A leucine on one helix of the target, an archaeal PIN domain-containing protein, lies where two helices of an 88-residue minibinder meet it. Other leucines continue this nonpolar patch, and glutamates, lysines and an arginine border it. All structures and binding outcomes here are computer predictions, not measurements.

Target sequence: MSYVVDASVACRFLLAEELSDRAELVLEGFLKGRCDLKAPKLIIYEVGNALWKAVRQGLIGLDEAFEKLSLLVRLKIDSIELDESMCRRILAWSVENDTTYYDGAYVIASKVTGFPLLTADDTLYEKASREVLTIHLKDYKP

Starting binder: MDRLQREFREGLAEVVEAVFSHAKAEGIPGADLSIVMKYLEEAKNSEPDEAVVVLEELREEVRDDPDLHARVSAALDGLKELLRRAGQ

Modelled complex:
């Protein structure tokens, strides 16, 4: 199976948050070669920002944040490139559904690849489910 | 499909299982596994002979956790046996 994952899932690979136990099942399956993970390159920027916030809040040290960022990059989650047509579709969908452009990037990536979107974000789950097959992380089963 | 690569993938999956089963049994969050995860991702991205070296380093890294060390050791021995057979 292949999934498009968003930053909410990837952050749960790295930081202790609600549903981290479900994220561990996803990561275990990926490391076992039982599933593939895909995402727009945007995911690295969003996770990098989440790690920056965690350091600023004193939740982790900078050296730990470097290690977590390195882990994400070295997992080699398959990167989905955005072309002009996809960027237009992202903008249209995001405006129509009152989401961020970044949320729309995950939805359109799921649509063009045909792979389900996996997210821990309740709002994205609700809105994306109208467009693509969407799995909430709380319901993930290996 | 290359039999060596298939057997490697199966054997590596058992090492991954050993780590995650231990973490689950001990209530260790995935966020606290970064060091161990580094070894697993490196092995996943390596050729079989290099991956065995990486996983032997993992076994040494966890030497002070008898349960994890035992689980990793058993899975690593199984991987080595699978690779030995596939190379014949």
């Amino acid at each position: 199976m292949s999934y498009v994952v968003d930053a909410s899932v990837a952050c749960r690979f790295l930081l202790a948050e609600e549903l981290s136990d479900r994220a561990e099942l996803v990561l275990e399956g990926f490391l076992k070669g039982r599933c593939d993970l895909k995402a727009p390159k945007l995911i690295i920027y969003e996770v990098g920002n989440a790690l920056w916030k965690a350091v600023r809040q004193g939740l982790i040290g900078l050296d730990e944040a470097f290690e977590k960022l390195s882990l994400l990059v070295r997992l080699k989650i398959d990167s989905i490139e955005l072309d002009e047509s996809m960027c237009r579709r992202i903008l249209a969908w995001s405006v129509e559904n009152d989401t961020t452009y970044y949320d729309g990037a995950y939805v359109i990536a799921s649509k063009v690849t045909g792979f389900p979107l996996l997210t821990a974000d309740d709002t994205l789950y609700e809105k994306a489910s109208r467009e693509v097959l969407t799995i909430h992380l709380k319901d993930y089963k290996p | 499909m290359d039999r060596l690569q298939r057997e490697f993938r199966e054997g590596l999956a058992e090492v991954v299982e050993a780590v995650f089963s231990h973490a689950k049994a001990e209530g260790i969050p995935g966020a606290d596994l970064s060091i161990v995860m580094k070894y697993l991702e490196e092995a996943k991205n390596s050729e079989p002979d290099e991956a065995v070296v990486v996983l032997e380093e993992l076994r040494e890294e966890v030497r002070d956790d008898p349960d994890l060390h035992a689980r990793v050791s058993a899975a690593l021995d199984g991987l080595k046996e699978l690779l030995r057979r596939a190379g014949q």

That leucine is the target's Leu31. The binder reaches it with Val16 and Phe20 on helix 1, and with Met37 and Lys44 on helix 2. Each candidate makes one substitution in the working design, the best binder so far, and is compared with it.

## Candidate 1: Lys38→Leu

The binder's Lys38, on helix 2, only grazes target Arg74. The predicted verdict on Lys38→Leu is improved binding, and the substitution is kept. Leucine settles against the target's Glu67, Ser70, Leu71 and Arg74. It probably helps by covering nonpolar surface while removing a positive charge from beside the arginine.

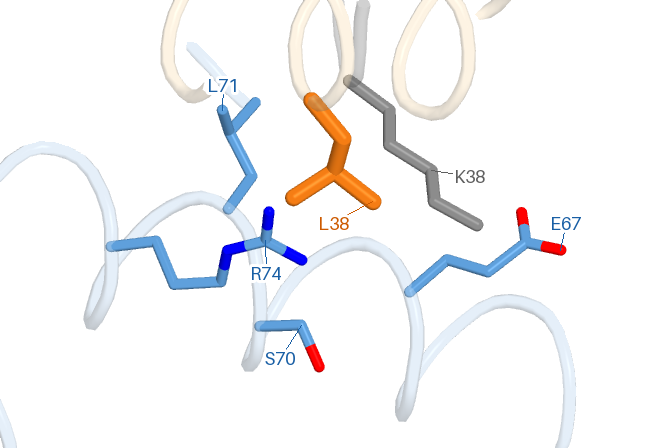
Lys38→Leu, with the old side chain in gray, the new one in orange, and target Glu67, Ser70, Leu71 and Arg74 in blue. In every panel, a dashed line is a polar contact in that particular model; a bond that most other predictions lack is treated as absent in the text.

## Candidate 2: Lys44→Met

Farther along helix 2, Lys44 rests on target Leu31. Modeling suggests that with Lys44→Met the binder loses affinity, so lysine stays. Methionine touches target Leu31 and Lys32, but binder Leu40 loses its contact with Leu31. Lysine may suit this spot because it combines a hydrocarbon stem for packing with a tip that favors water.

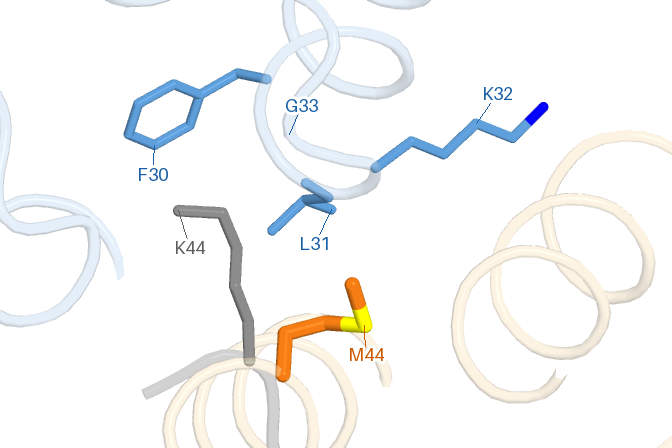
Lys44→Met beside target Phe30, Leu31, Lys32 and Gly33.

## Candidate 3: Leu38→Ile

Binder Leu38 lies against the target's Glu67, Ser70, Leu71 and Arg74. Leu38→Ile is predicted to be strongly affinity-reducing and is dropped. The model finds no reliable placement for this binder. Although the two residues are isomers, isoleucine branches next to the backbone, which may put bulk where the target leaves little room.

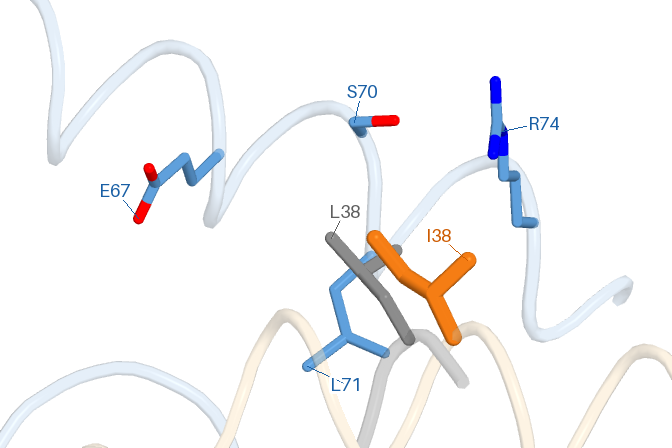
Leu38→Ile with target Glu67, Ser70, Leu71 and Arg74.

## Candidate 4: Val16→Lys

On helix 1, Val16 nestles against target Leu31 and Lys32. Versus the working design, the Val16→Lys variant is expected to be much the weaker binder, and valine stays. No convincing complex emerges. A likely cause is that a long, charged side chain is forced into a close nonpolar contact.

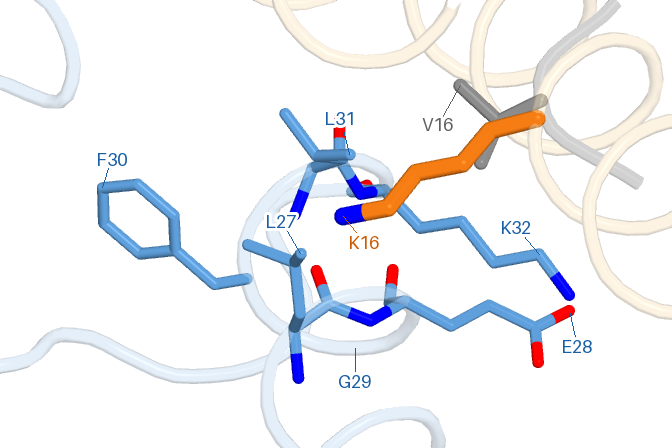
Val16→Lys laid onto the earlier design's pose, with target residues Leu27 through Lys32.

## Candidate 5: Ala31→Val

Early in helix 2, Ala31 touches the target's loop residues Leu15 and Ala16, and its backbone hydrogen-bonds to target Lys68. For Ala31→Val, the computed verdict is highly unfavorable, so alanine remains. Valine makes no lasting contact with the target, and binder Leu38 slips off target Ser70. The space by the loop seems too tight for a branched side chain.

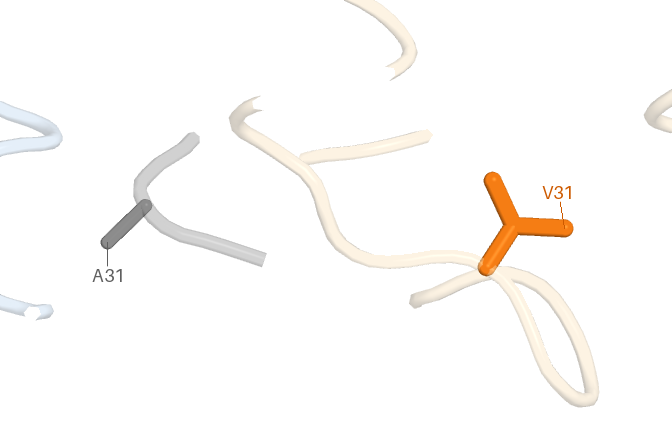
Ala31→Val, with the old binder laid onto the new pose and no target residue near enough to draw.

## Candidate 6: Leu38→Ala

Leu38→Ala shortens the binder side chain that spans target Glu67, Ser70, Leu71 and Arg74. The verdict is that predicted binding worsens, and leucine is retained. Alanine only brushes Leu71 and Arg74. Binder Ser34 now meets target Leu71 and binder Lys44 meets target Phe30, apparently without making up the loss. Position 38 seems to need leucine's reach as well as its shape.

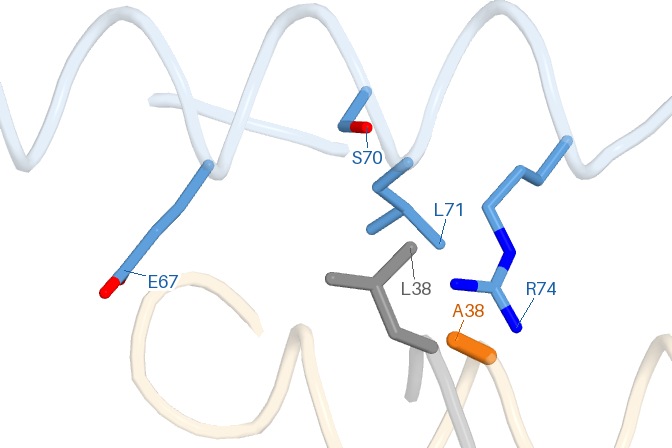
Leu38→Ala facing target Glu67, Ser70, Leu71 and Arg74.

## Candidate 7: Glu42→Tyr

Glu42, on helix 2, forms a salt bridge with target Arg74. Modeling suggests that Glu42→Tyr costs the binder a great deal of affinity, so it is set aside. The binder's position becomes uncertain. Tyrosine cannot replace the negative charge, and its ring may also be hard to accommodate.

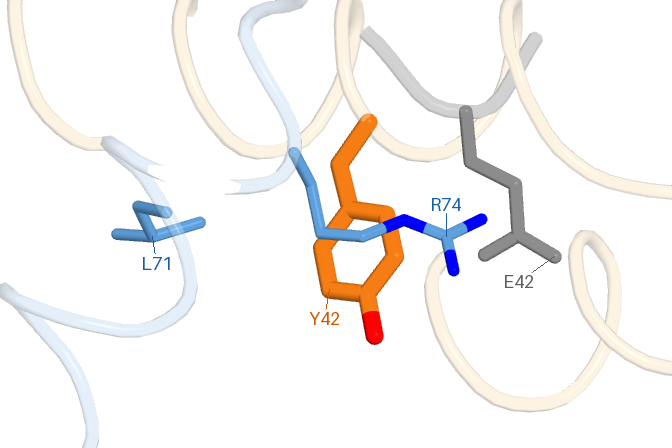
Glu42→Tyr near target Leu71 and Arg74.

## Candidate 8: Phe20→Tyr

The ring of Phe20, on helix 1, lies across target Glu24, Glu28 and Leu31. Phe20→Tyr is classed as sharply affinity-reducing in the prediction and is not kept. There is no dependable bound structure to inspect. The only addition is a hydroxyl, which may crowd the target helix or be buried without a hydrogen-bond partner.

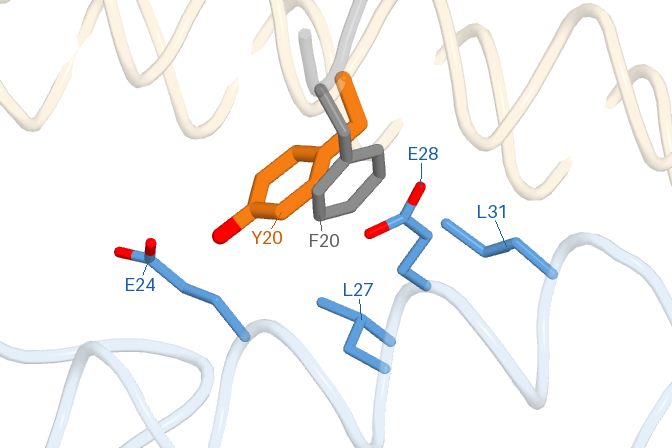
Phe20→Tyr laid onto the earlier design's pose, with target Glu24, Leu27, Glu28 and Leu31.

## Candidate 9: Leu40→Arg

Leu40, on helix 2, leans on target Leu31. Against the working design, the Leu40→Arg variant is predicted to bind far more weakly, and leucine stays. The model cannot settle on a complex. Arginine's large charged group would presumably have to shed water to sit here, and a leucine offers nothing polar in return.

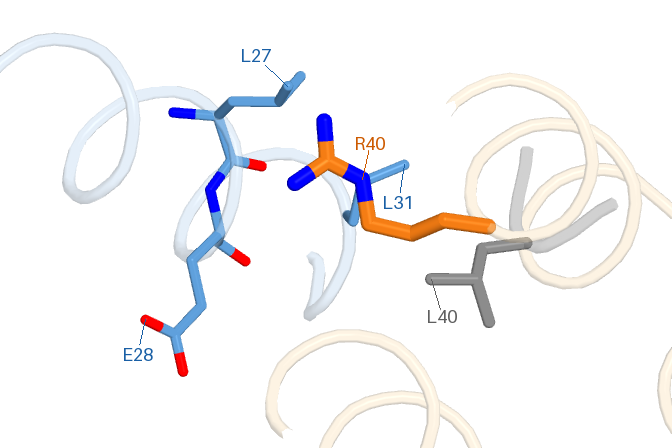
Leu40→Arg laid onto the earlier design's pose, with target Leu27, Glu28 and Leu31.

## Candidate 10: Val16→Glu

Val16→Glu puts a negative charge where the binder's valine touches target Leu31 and Lys32. The modeled binding verdict is very unfavorable, so the working design is unchanged. No trustworthy arrangement appears, despite the chance of pairing with Lys32. Since both charges fare badly here, the position probably needs compact nonpolar packing.

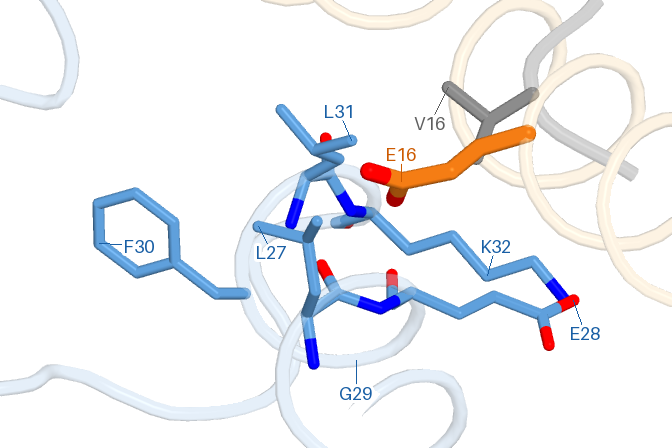
Val16→Glu laid onto the earlier design's pose, with target residues Leu27 through Lys32.

## Candidate 11: Ser34→Ala

Ser34, on helix 2, hydrogen-bonds to target Lys68. With Ser34→Ala, predicted binding is greatly worsened, and the substitution is discarded. The binder no longer has a well-defined place on the target. Alanine generally favors helices, but it lacks serine's hydroxyl, which suggests that the bond to Lys68 helps position the binder.

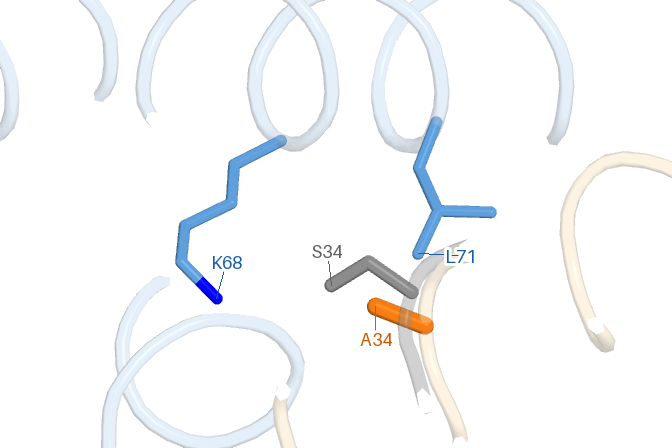
Ser34→Ala beside target Lys68 and Leu71.

## Candidate 12: Gly30→Val

Gly30, near the start of helix 2, makes a backbone hydrogen bond to target Glu24. Modeling suggests that with Gly30→Val the binder gains a great deal of affinity, and this becomes the working design. Valine keeps the bond and also presses against Glu24, while binder Ala31 picks up target Leu14. The added packing probably helps, and replacing a flexible glycine may also steady the backbone.

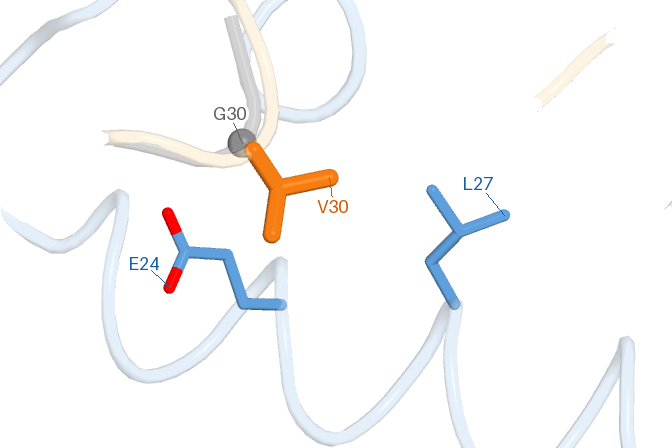
Gly30→Val with target Glu24 and Leu27.

## Candidate 13: Ser34→Thr

Ser34→Thr adds a methyl group to the binder residue that hydrogen-bonds to target Lys68. It is predicted to be affinity-enhancing and is carried forward. Threonine preserves the bond and fits against target Glu67, Lys68 and Leu71. Binder Ala31 also touches target Ala16, and binder Asp32 is no longer close to the like charge of target Glu64. Taken with the alanine result, this suggests that the hydroxyl anchors the position and the methyl adds useful packing.

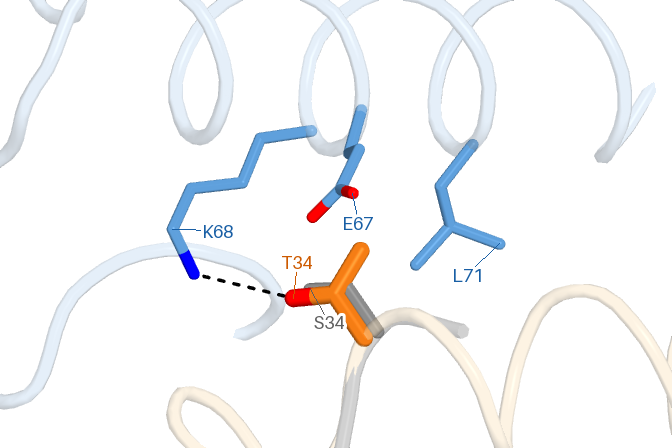
Ser34→Thr among target Glu67, Lys68 and Leu71.

## Candidate 14: Val30→Ile

Binder Val30 engages target Glu24 through both its side chain and a backbone hydrogen bond. Versus the working design, the Val30→Ile variant is expected to bind about equally well, so valine stays. Isoleucine makes the same contacts. Valine apparently already covers the useful surface that glycine leaves open.

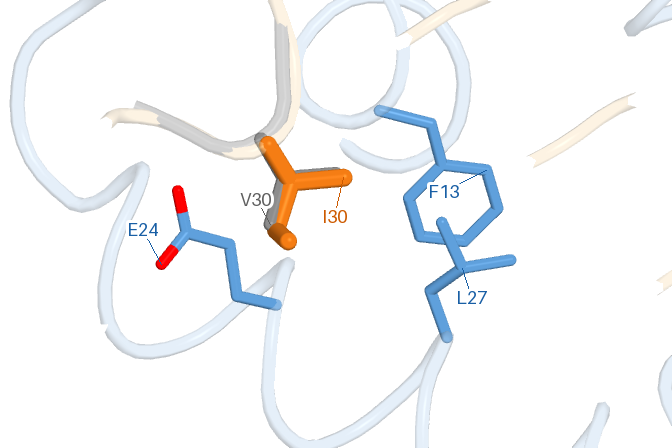
Val30→Ile with target Phe13, Glu24 and Leu27.

## Candidate 15: Glu10→Gln

Glu10, on helix 1, makes only glancing contact with target Arg34. For Glu10→Gln, the computed binding verdict is neutral, and glutamate remains. Glutamine has no persistent partner on the target. Opposite charges this loosely associated probably contribute little, because water screens their attraction.

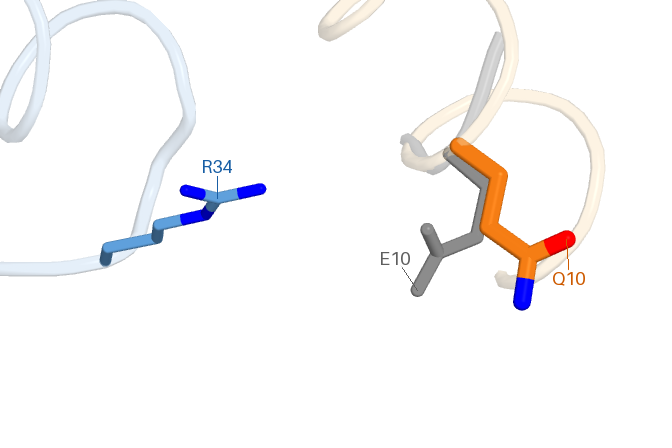
Glu10→Gln near target Arg34.

## Candidate 16: Phe20→Lys

In the working design, Phe20 covers target Glu24, Leu27, Glu28 and Leu31. The verdict on Phe20→Lys is much worse predicted binding, so phenylalanine stays. The model offers no credible complex. Lysine could in principle pair with the glutamates, but this result and the one for tyrosine suggest that the spot favors a wholly nonpolar side chain.

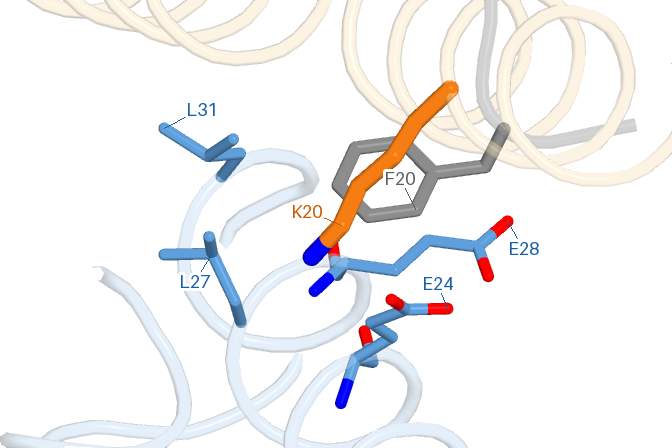
Phe20→Lys laid onto the earlier design's pose, with target Glu24, Leu27, Glu28 and Leu31.

## Candidate 17: Glu41→Ala

Glu41, on helix 2, sits against target Arg74 and Leu75. Modeling suggests that Glu41→Ala raises affinity, and it joins the working design. Alanine keeps the Leu75 contact. Binder Leu38 gains packing against target Arg74 and binder Asn45 against target Lys76, though binder Met37 loses target Leu27. A small nonpolar group may let the helix seat better while sparing the cost of a charge beside Leu75.

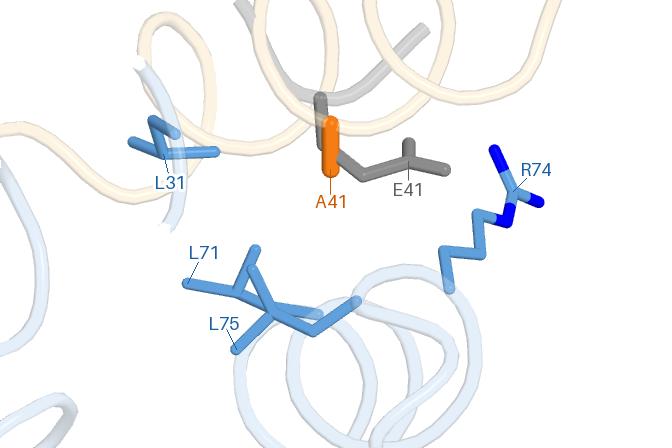
Glu41→Ala with target Leu31, Leu71, Arg74 and Leu75.

## Candidate 18: Leu40→Val

Leu40→Val trims a binder side chain that rests on target Leu31. It is predicted to be affinity-neutral, so leucine is retained. Valine still reaches Leu31. Elsewhere, binder Phe20 gains contact with target Glu24, and target Arg74 gains packing from binder Ala41 and a salt bridge with binder Glu42. These contacts do not explain the unchanged outcome. Given the arginine result, nonpolar character seems to matter more at position 40 than exact shape.

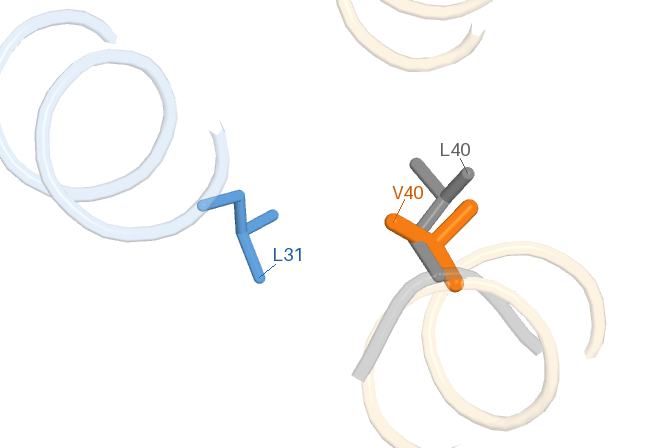
Leu40→Val beside target Leu31.

## The resulting design

The best design overall is candidate 17, which carries Gly30→Val, Ser34→Thr, Lys38→Leu and Glu41→Ala. It is predicted to bind far better than the starting binder, and its interface is modeled with confidence.

Final binder: MDRLQREFREGLAEVVEAVFSHAKAEGIPVADLTIVMLYLAEAKNSEPDEAVVVLEELREEVRDDPDLHARVSAALDGLKELLRRAGQ

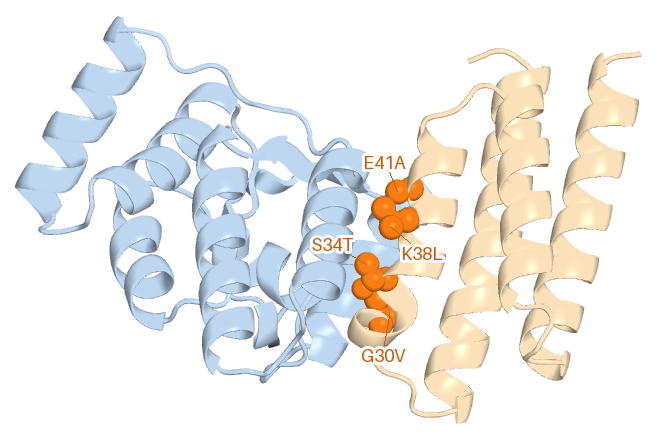
The whole final complex, with the target in pale blue, the binder in pale orange and the side chains that differ from the start as orange spheres.

## What this target wants from a binder

Around target Leu31, the predictions favor nonpolar binder residues: valine at 16, phenylalanine at 20, and leucine or valine at 40. At nearby binder position 44, they prefer lysine to methionine. Along the target helix bearing Leu71 and Leu75, they favor leucine at binder position 38 and alanine at 41.

Polar contacts appear to hold that packing in place. The predictions favor a hydroxyl at binder position 34 for target Lys68, best supplied by threonine, and glutamate over tyrosine at 42, although its salt bridge to target Arg74 is not present in every model. At binder position 30, valine or isoleucine adds packing to the backbone bond with target Glu24, while position 31 does better with a small alanine against the target's loop.

The changes to avoid in the binder, by these predictions, are charged residues at 16, 20 or 40, loss of the hydroxyl at 34, and shortening at 38. Even conservative substitutions can be costly where the fit appears close, as with tyrosine at 20, valine at 31 and isoleucine at 38.